User: What is the target, and where does the binder sit on it?

Target sequence: MDRIPGQIGYLLLNEDGAVISSSGDLENDEKSADIVMGLITLTSQIDPDALPNHEGFKKLSIKYEGHSYIICLSNRKIHIVKKLNSVDGAALSV

Starting minibinder, 68 residues: QIVFRPGGTINLGGVELEILSVRLESVDDDGNRLYSVKVRRKKDSKEATFYILFDKNGNILEIELVIN

The predicted pose of the binder on its target:
Amino acid sequence: MDRIPGQIGYLLLNEDGAVISSSGDLENDEKSADIVMGLITLTSQIDPDALPNHEGFKKLSIKYEGHSYIICLSNRKIHIVKKLNSVDGAALSV
Amino acid sequence: QIVFRPGGTINLGGVELEILSVRLESVDDDGNRLYSVKVRRKKDSKEATFYILFDKNGNILEIELVIN
Repeated sequence: MDRIPGQIGYLLLNEDGAVISSSGDLENDEKSADIVMGLITLTSQIDPDALPNHEGFKKLSIKYEGHSYIICLSNRKIHIVKKLNSVDGAALSV
Repeated sequence: QIVFRPGGTINLGGVELEILSVRLESVDDDGNRLYSVKVRRKKDSKEATFYILFDKNGNILEIELVIN
């Protein structure tokens, strides 16, 4: 996955949620991995055809006040980018 | 198939969320529907919002969780 504007961390998970690779603010961040796996599970329960490898790319994200997580599913792996927000600033802890 | 209703609960990575409201925010020219689902974390009453975008057939295009 190419780097994106404002990227401050990266996390790569296998399909079971185990950390394969990590860097920056997300170095070995298993708590973030657990939350992302929960979101993927919720998505699949709402729409079984929204499987991670489906061609019509599904956008998954978590937005906090100053930063966001962008989640991309590709080749049976989960790519998570933590980035600084450049547009929106509203946030509340989950 | 999950149904979002006020008073229901969602479990997100071990975090229990109570559904407070479900609202249709917009429908675009292609029939895509944007819903907001307000939730409250049970342990401390902090609030967040799911924005779920559906296509005209009911398939999910996007989910965004906004945490305040």

Model: The target is late endosomal/lysosomal adaptor and MAPK and MTOR activator 4, from Polyphaga. Its site combines a hydrophobic helix face (I35, L39, L42, I46), an acidic loop (D47, D49) and a strand running from K59 to K63. The binder's fifth strand pairs with that strand, while its nonpolar side chains cover the helix. Every structure and outcome here is a model's prediction rather than a measurement.

User: Does the mutant with binder replacements E47D and E62R lose affinity for the target?

Model: Yes, it is predicted to lose affinity, so the starting design stays. Binder E47 has no steady target contact, whereas E62, on the fifth strand, rests against target K59. Arginine there may repel the lysine, but the mutant cannot be placed reliably, and neither replacement is tested alone.

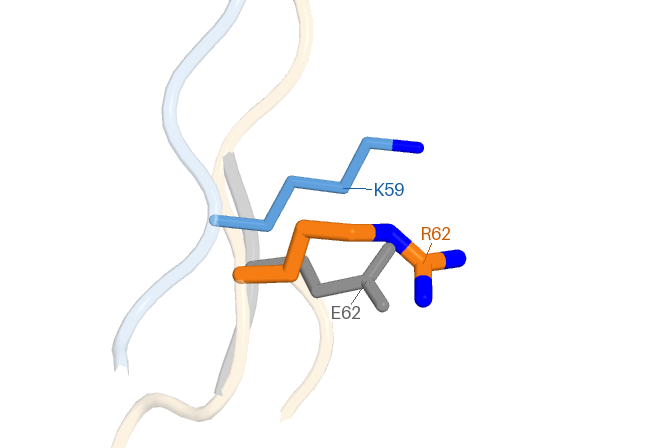
E62R overlaid on the earlier pose near target K59, with the old side chain gray, the new one orange and target residues blue. Throughout, dashed lines are the polar contacts of just the one model drawn; some don't hold up in repeat predictions, and the text doesn't count them.

User: Would Q1A with E64L outcompete the best design so far?

Model: No, it is expected to lose, and is dropped. Binder Q1, at the chain's tip, grazes target Q45, and fifth-strand E64 grazes target S61 and K63. Both replacements remove polar groups near polar partners, but such faint contacts hardly explain why the mutant's position becomes uncertain.

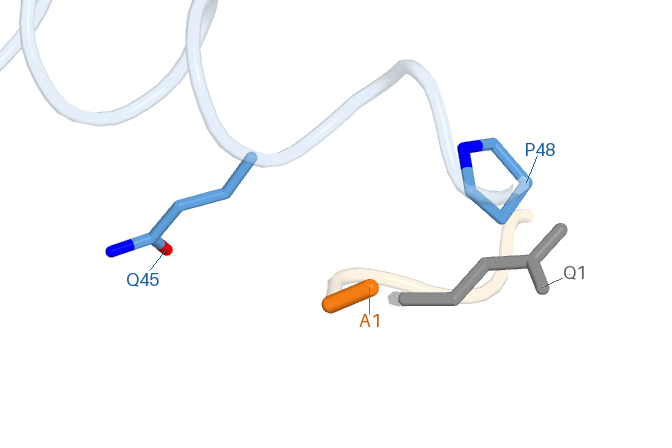
Q1A with target Q45 and P48.

User: Does I10V give the target a stronger partner?

Model: Yes, a far stronger one in the prediction, and it is carried forward. Both isoleucine and valine, on the binder's first strand, lie against target L42. Elsewhere, binder I60 gains contact with target F57, and binder L61 meets target G56 and takes over I60's backbone hydrogen bond to target K58. Trimming one carbon may let the binder settle better.

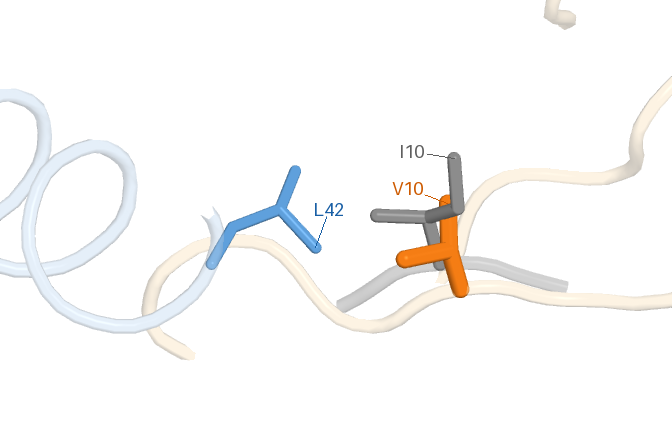
I10V with target L42.

User: How do you rate N59R with I67F for binding?

Model: Beneficial, by prediction, and both are kept. Binder loop residue 59 trades contact with target H54 for salt bridges to target D47 and D49, a natural charge match. On the fifth strand, F67 keeps isoleucine's packing against target I62 and Y64 and its backbone pairing with target K63. This mutant alone cannot divide the credit.

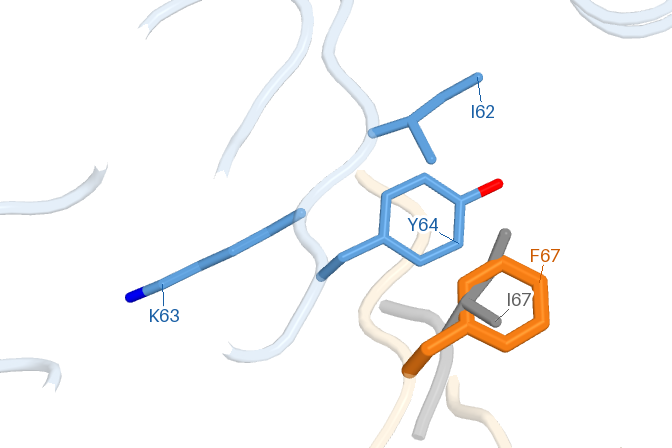
I67F with target I62, K63 and Y64.

User: How does R59Q affect the bound state?

Model: The modelled bound state is destabilised, so R59 stays. Neutral glutamine only brushes target D47 and D49, where arginine forms salt bridges. This single replacement suggests that engaging the acidic loop matters.

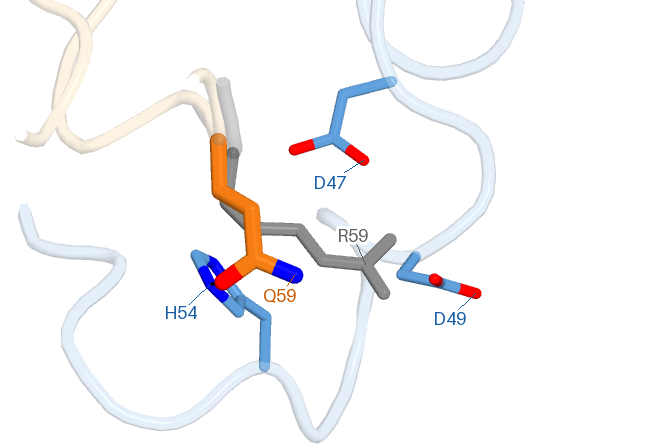
R59Q with target D47, D49 and H54.

User: Any binding penalty from F4Y with L61V?

Model: Yes, a large predicted penalty, and neither is kept. Binder loop residue 4 still covers target L42 and I46, but now brings a hydroxyl to that nonpolar patch. Fifth-strand V61 keeps the backbone bond to target K58 but loses leucine's contact with target G56. Binder R59 also loses its salt bridge to target D47. Either replacement could be responsible.

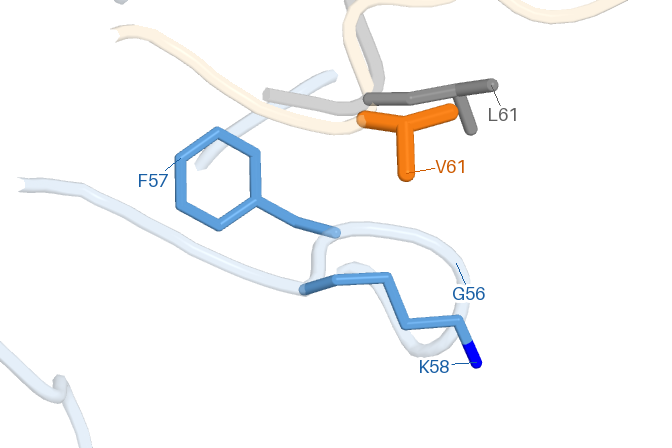
L61V with target G56, F57 and K58.

User: Does the I60V mutant lose affinity?

Model: No, predicted affinity is preserved, though without a gain I60 stays. In this binder loop, valine gives up target T43 and F57 and touches target I46, while retaining the packing and backbone hydrogen bond to target D47. A smaller branched hydrophobe apparently suffices.

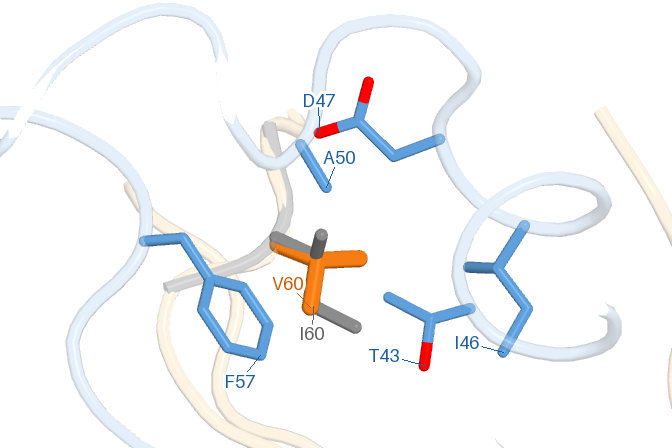
I60V with target T43, I46, D47 and F57.

User: Would G31D outcompete the best design so far?

Model: Plausibly not; they are modelled as evenly matched, and G31 stays. This position on the binder's third strand makes no lasting target contact with either residue, which probably explains why the added charge matters little.

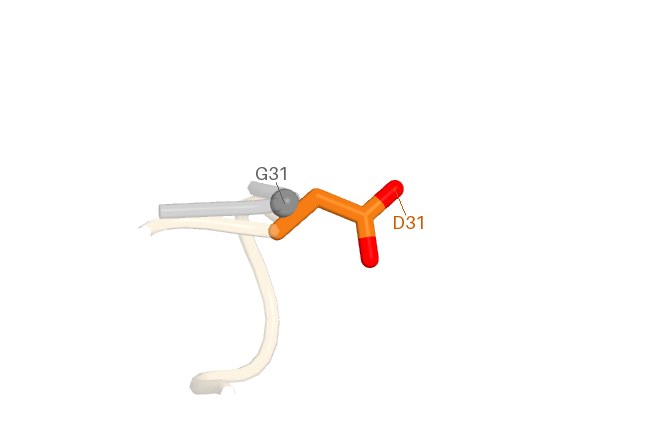
G31D, with no target residue close enough to draw.

User: Could you check whether V10Y makes a stronger partner?

Model: It makes an equivalent one by prediction, so V10 remains. Tyrosine keeps the contact with target L42 and adds a hydrogen bond to target Q45. Since valine and the much larger tyrosine do equally well, small size alone cannot explain valine's advantage over isoleucine; the new bond may offset a cost of bulk.

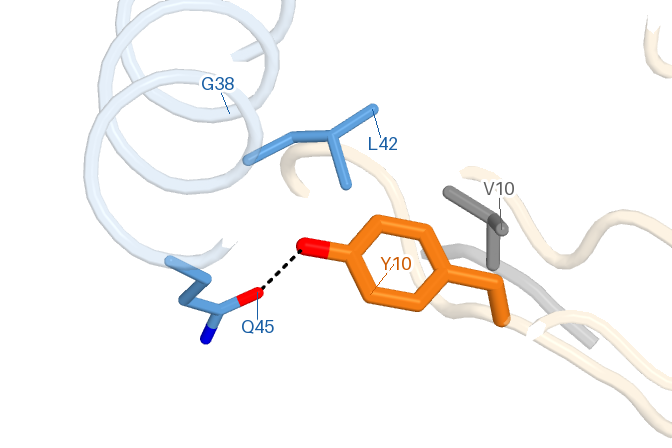
V10Y with target G38, L42 and Q45.

User: How does R59H rate as a change to binding?

Model: Most likely neutral, the prediction says, and R59 stays. Histidine gives up the salt bridges but hydrogen-bonds to target D47 and still leans on target D49. Set beside glutamine, it suggests that close polar contact with this loop can serve without a full positive charge.

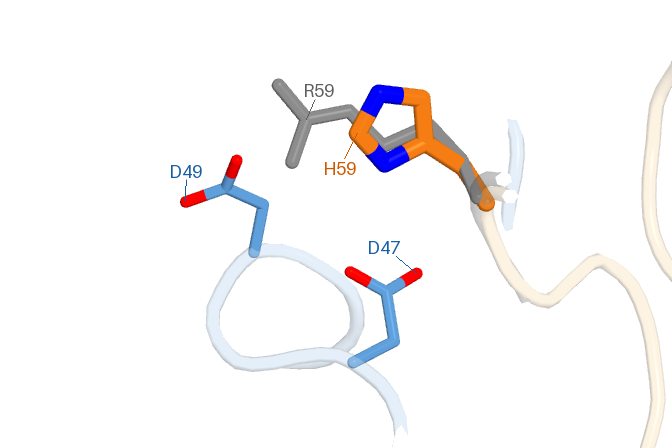
R59H with target D47 and D49.

User: What do I63L and F67I together do to the bound state?

Model: Its computed stability is essentially unaltered, and neither is adopted. On the binder's fifth strand, L63 keeps target L60 but loses target L39, while I67 keeps target Y64 but loses target I62. The backbone pairing survives, and binder L12 and L65 pick up target L39, which may compensate.

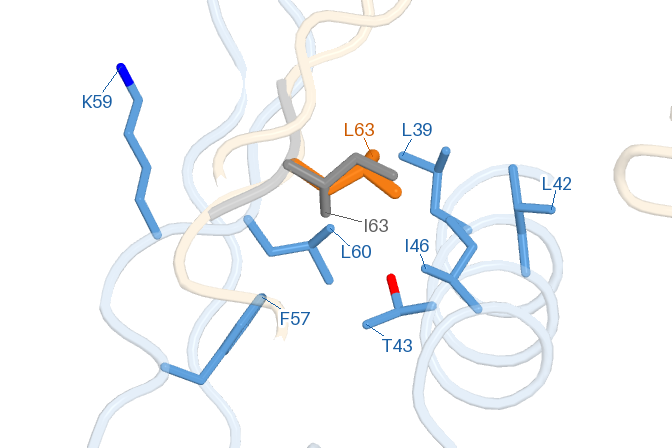
I63L with target L39, K59, L60 and neighbouring residues.

User: Is there a binding penalty from I60R with E62K?

Model: Yes, a heavy one is predicted, and both are discarded. The binder sits differently: its residue 60 leaves target T43, D47 and F57 for target D34 and G38, and its residue 62 loses target K59. Arginine may fit poorly in isoleucine's niche, and lysine may repel target K59, but the effects cannot be separated.

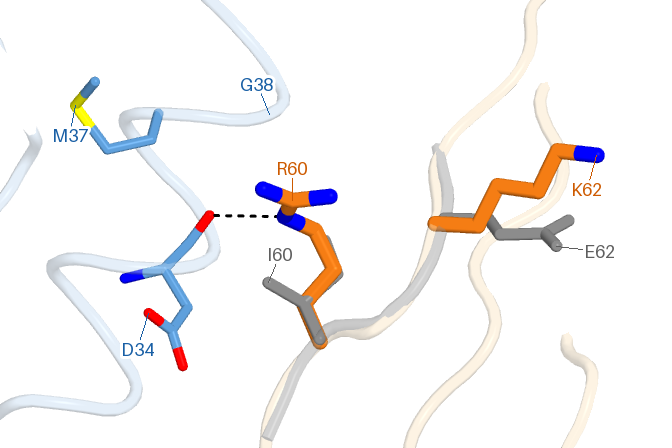
I60R and E62K with target D34, M37 and G38, the old binder overlaid on the new pose.

User: Does the F67P mutant lose affinity?

Model: Yes, predicted affinity falls sharply, so F67 stays. Phenylalanine lies against target I62 and Y64 and pairs its backbone with target K63, whereas the mutant has no dependable placement. Proline lacks an amide hydrogen and constrains the backbone, so it probably disrupts the strand pairing.

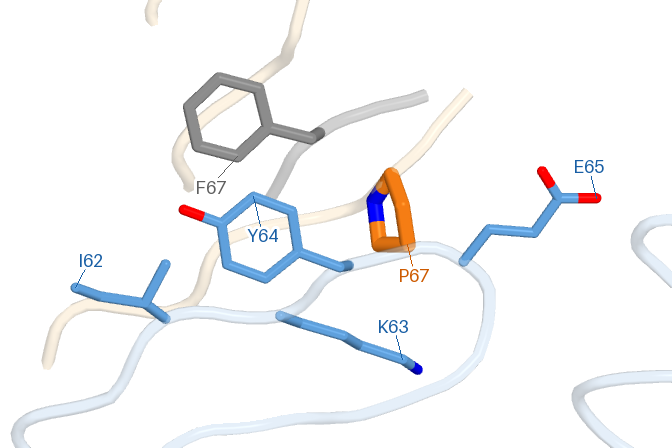
F67P overlaid on the earlier pose, with target I62, K63, Y64 and E65.

User: Would I60N with V66Q outcompete the best design so far?

Model: No, it is expected to lose by a wide margin, and is set aside. The binder shifts, with N60 merely skimming target K59 instead of nestling among target T43, D47 and F57. Fifth-strand Q66 loses valine's contact with target K63. Both mutants with a polar residue 60 fare badly, hinting that it should be hydrophobic, though each carries a second replacement.

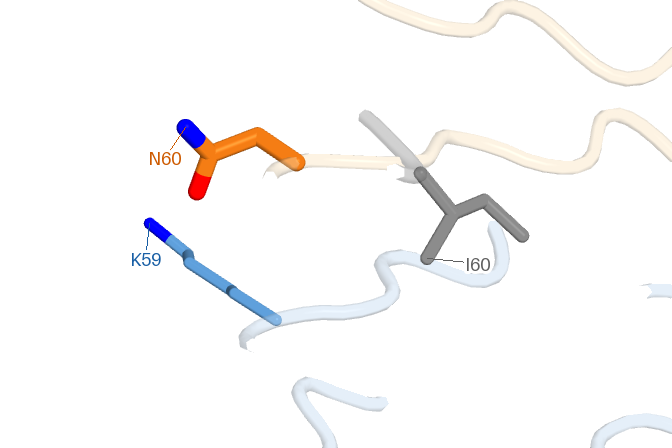
I60N with target K59, the old binder overlaid on the new pose.

User: Does I63V give the target a stronger partner?

Model: No, an equivalent one in the model, so I63 remains. Valine keeps the backbone bonds to target K59 and S61 and the packing against target L60. It no longer reaches target L39, but binder F50 now does, perhaps filling the gap.

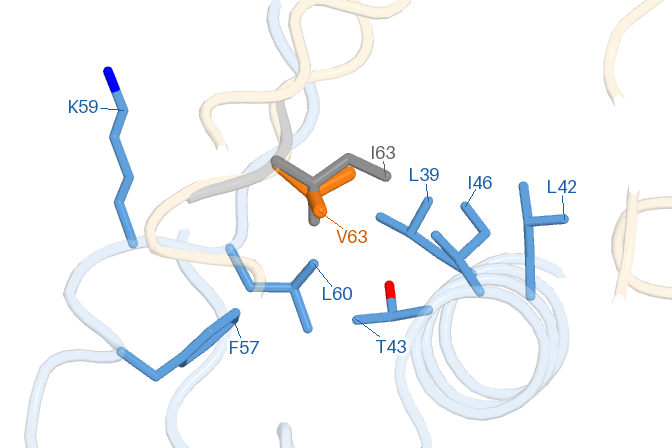
I63V with target L39, K59, L60 and neighbouring residues.

User: How would you rate R59K with F67A?

Model: Harmful to predicted binding, and neither is kept. Binder K59 forms a salt bridge with target D49 but misses target D47. Binder A67 retains the backbone pairing and touches target Y64, but loses target I62. Lysine's narrower charged tip, alanine's smaller surface, or both may account for the loss.

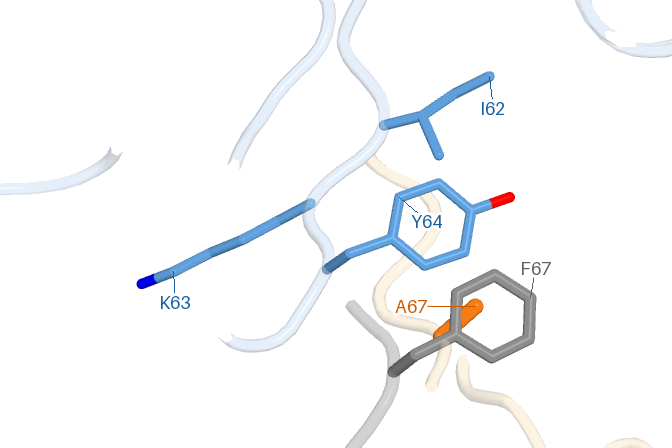
F67A with target I62, K63 and Y64.

User: How would you characterise the impact of V15M on the bound state?

Model: The modelled bound state is stabilised, and M15 is carried forward. Valine, on the binder's second strand, rests against target I35, while the longer, more flexible methionine only grazes it. The contacts do not explain this gain.

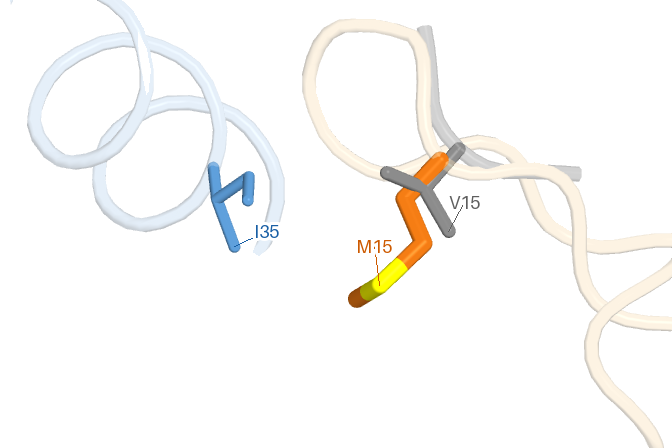
V15M with target I35.

User: Any binding penalty from I63M?

Model: None is predicted, and no bonus either, so I63 stays. Methionine preserves the backbone bonds and the contacts with target L39 and L60, and also reaches target T43. As with leucine and valine, the position seems to accept varied nonpolar shapes.

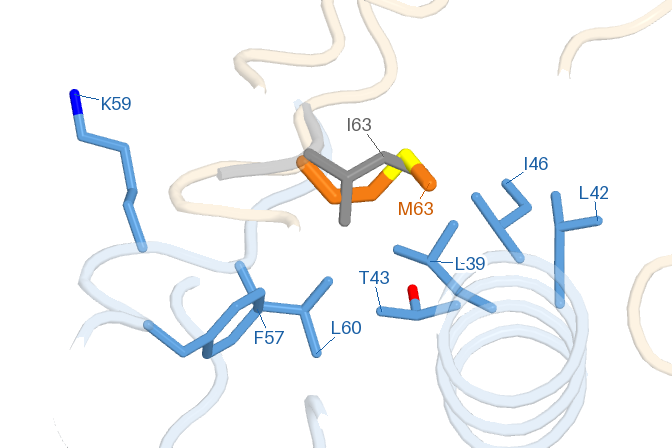
I63M with target L39, T43, L60 and neighbouring residues.

User: Which design is best overall?

Model: The one carrying I10V, V15M, N59R and I67F, which is predicted to bind far better than the start, with a confidently modelled interface.

Final sequence: QIVFRPGGTVNLGGMELEILSVRLESVDDDGNRLYSVKVRRKKDSKEATFYILFDKNGRILEIELVFN

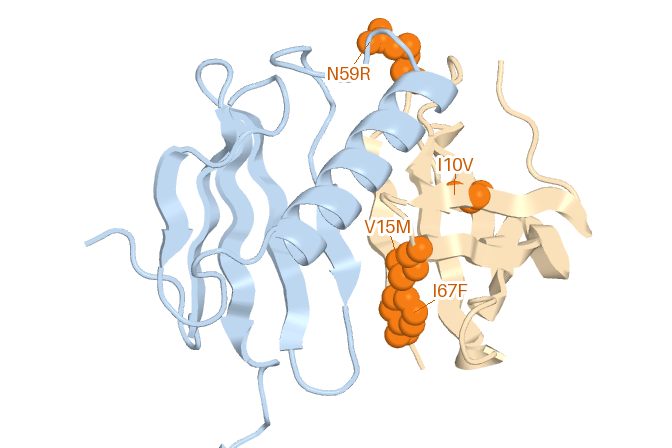
The final complex, with the target pale blue, the binder pale orange and side chains that differ from the start as orange spheres.

User: What does this target want from a binder?

Model: The predictions favor a paired strand beside a hydrophobic cover for the target's helix. Binder L61, I63, L65 and F67 hydrogen-bond through their backbones to the target's K58 to K63 stretch. Binder position 63 accepts several aliphatic side chains, and 67 appears suited to a substantial hydrophobe such as phenylalanine or isoleucine.

Binder I2, F4, V10, L12, F50 and F54 cover the helix around target L42 and I46. Valine or tyrosine is favored over isoleucine at binder position 10, and methionine over valine at 15, for reasons the contacts leave unclear. At the acidic loop, the predictions favor arginine or histidine at binder position 59, engaging both target D47 and D49, followed by isoleucine or valine at 60.

They argue against proline at binder position 67 and glutamine at 59. Less certainly, because these come only in paired replacements, they discourage a polar residue at 60, a positive charge at 62 facing target K59, and the combinations F4Y with L61V, Q1A with E64L, and R59K with F67A.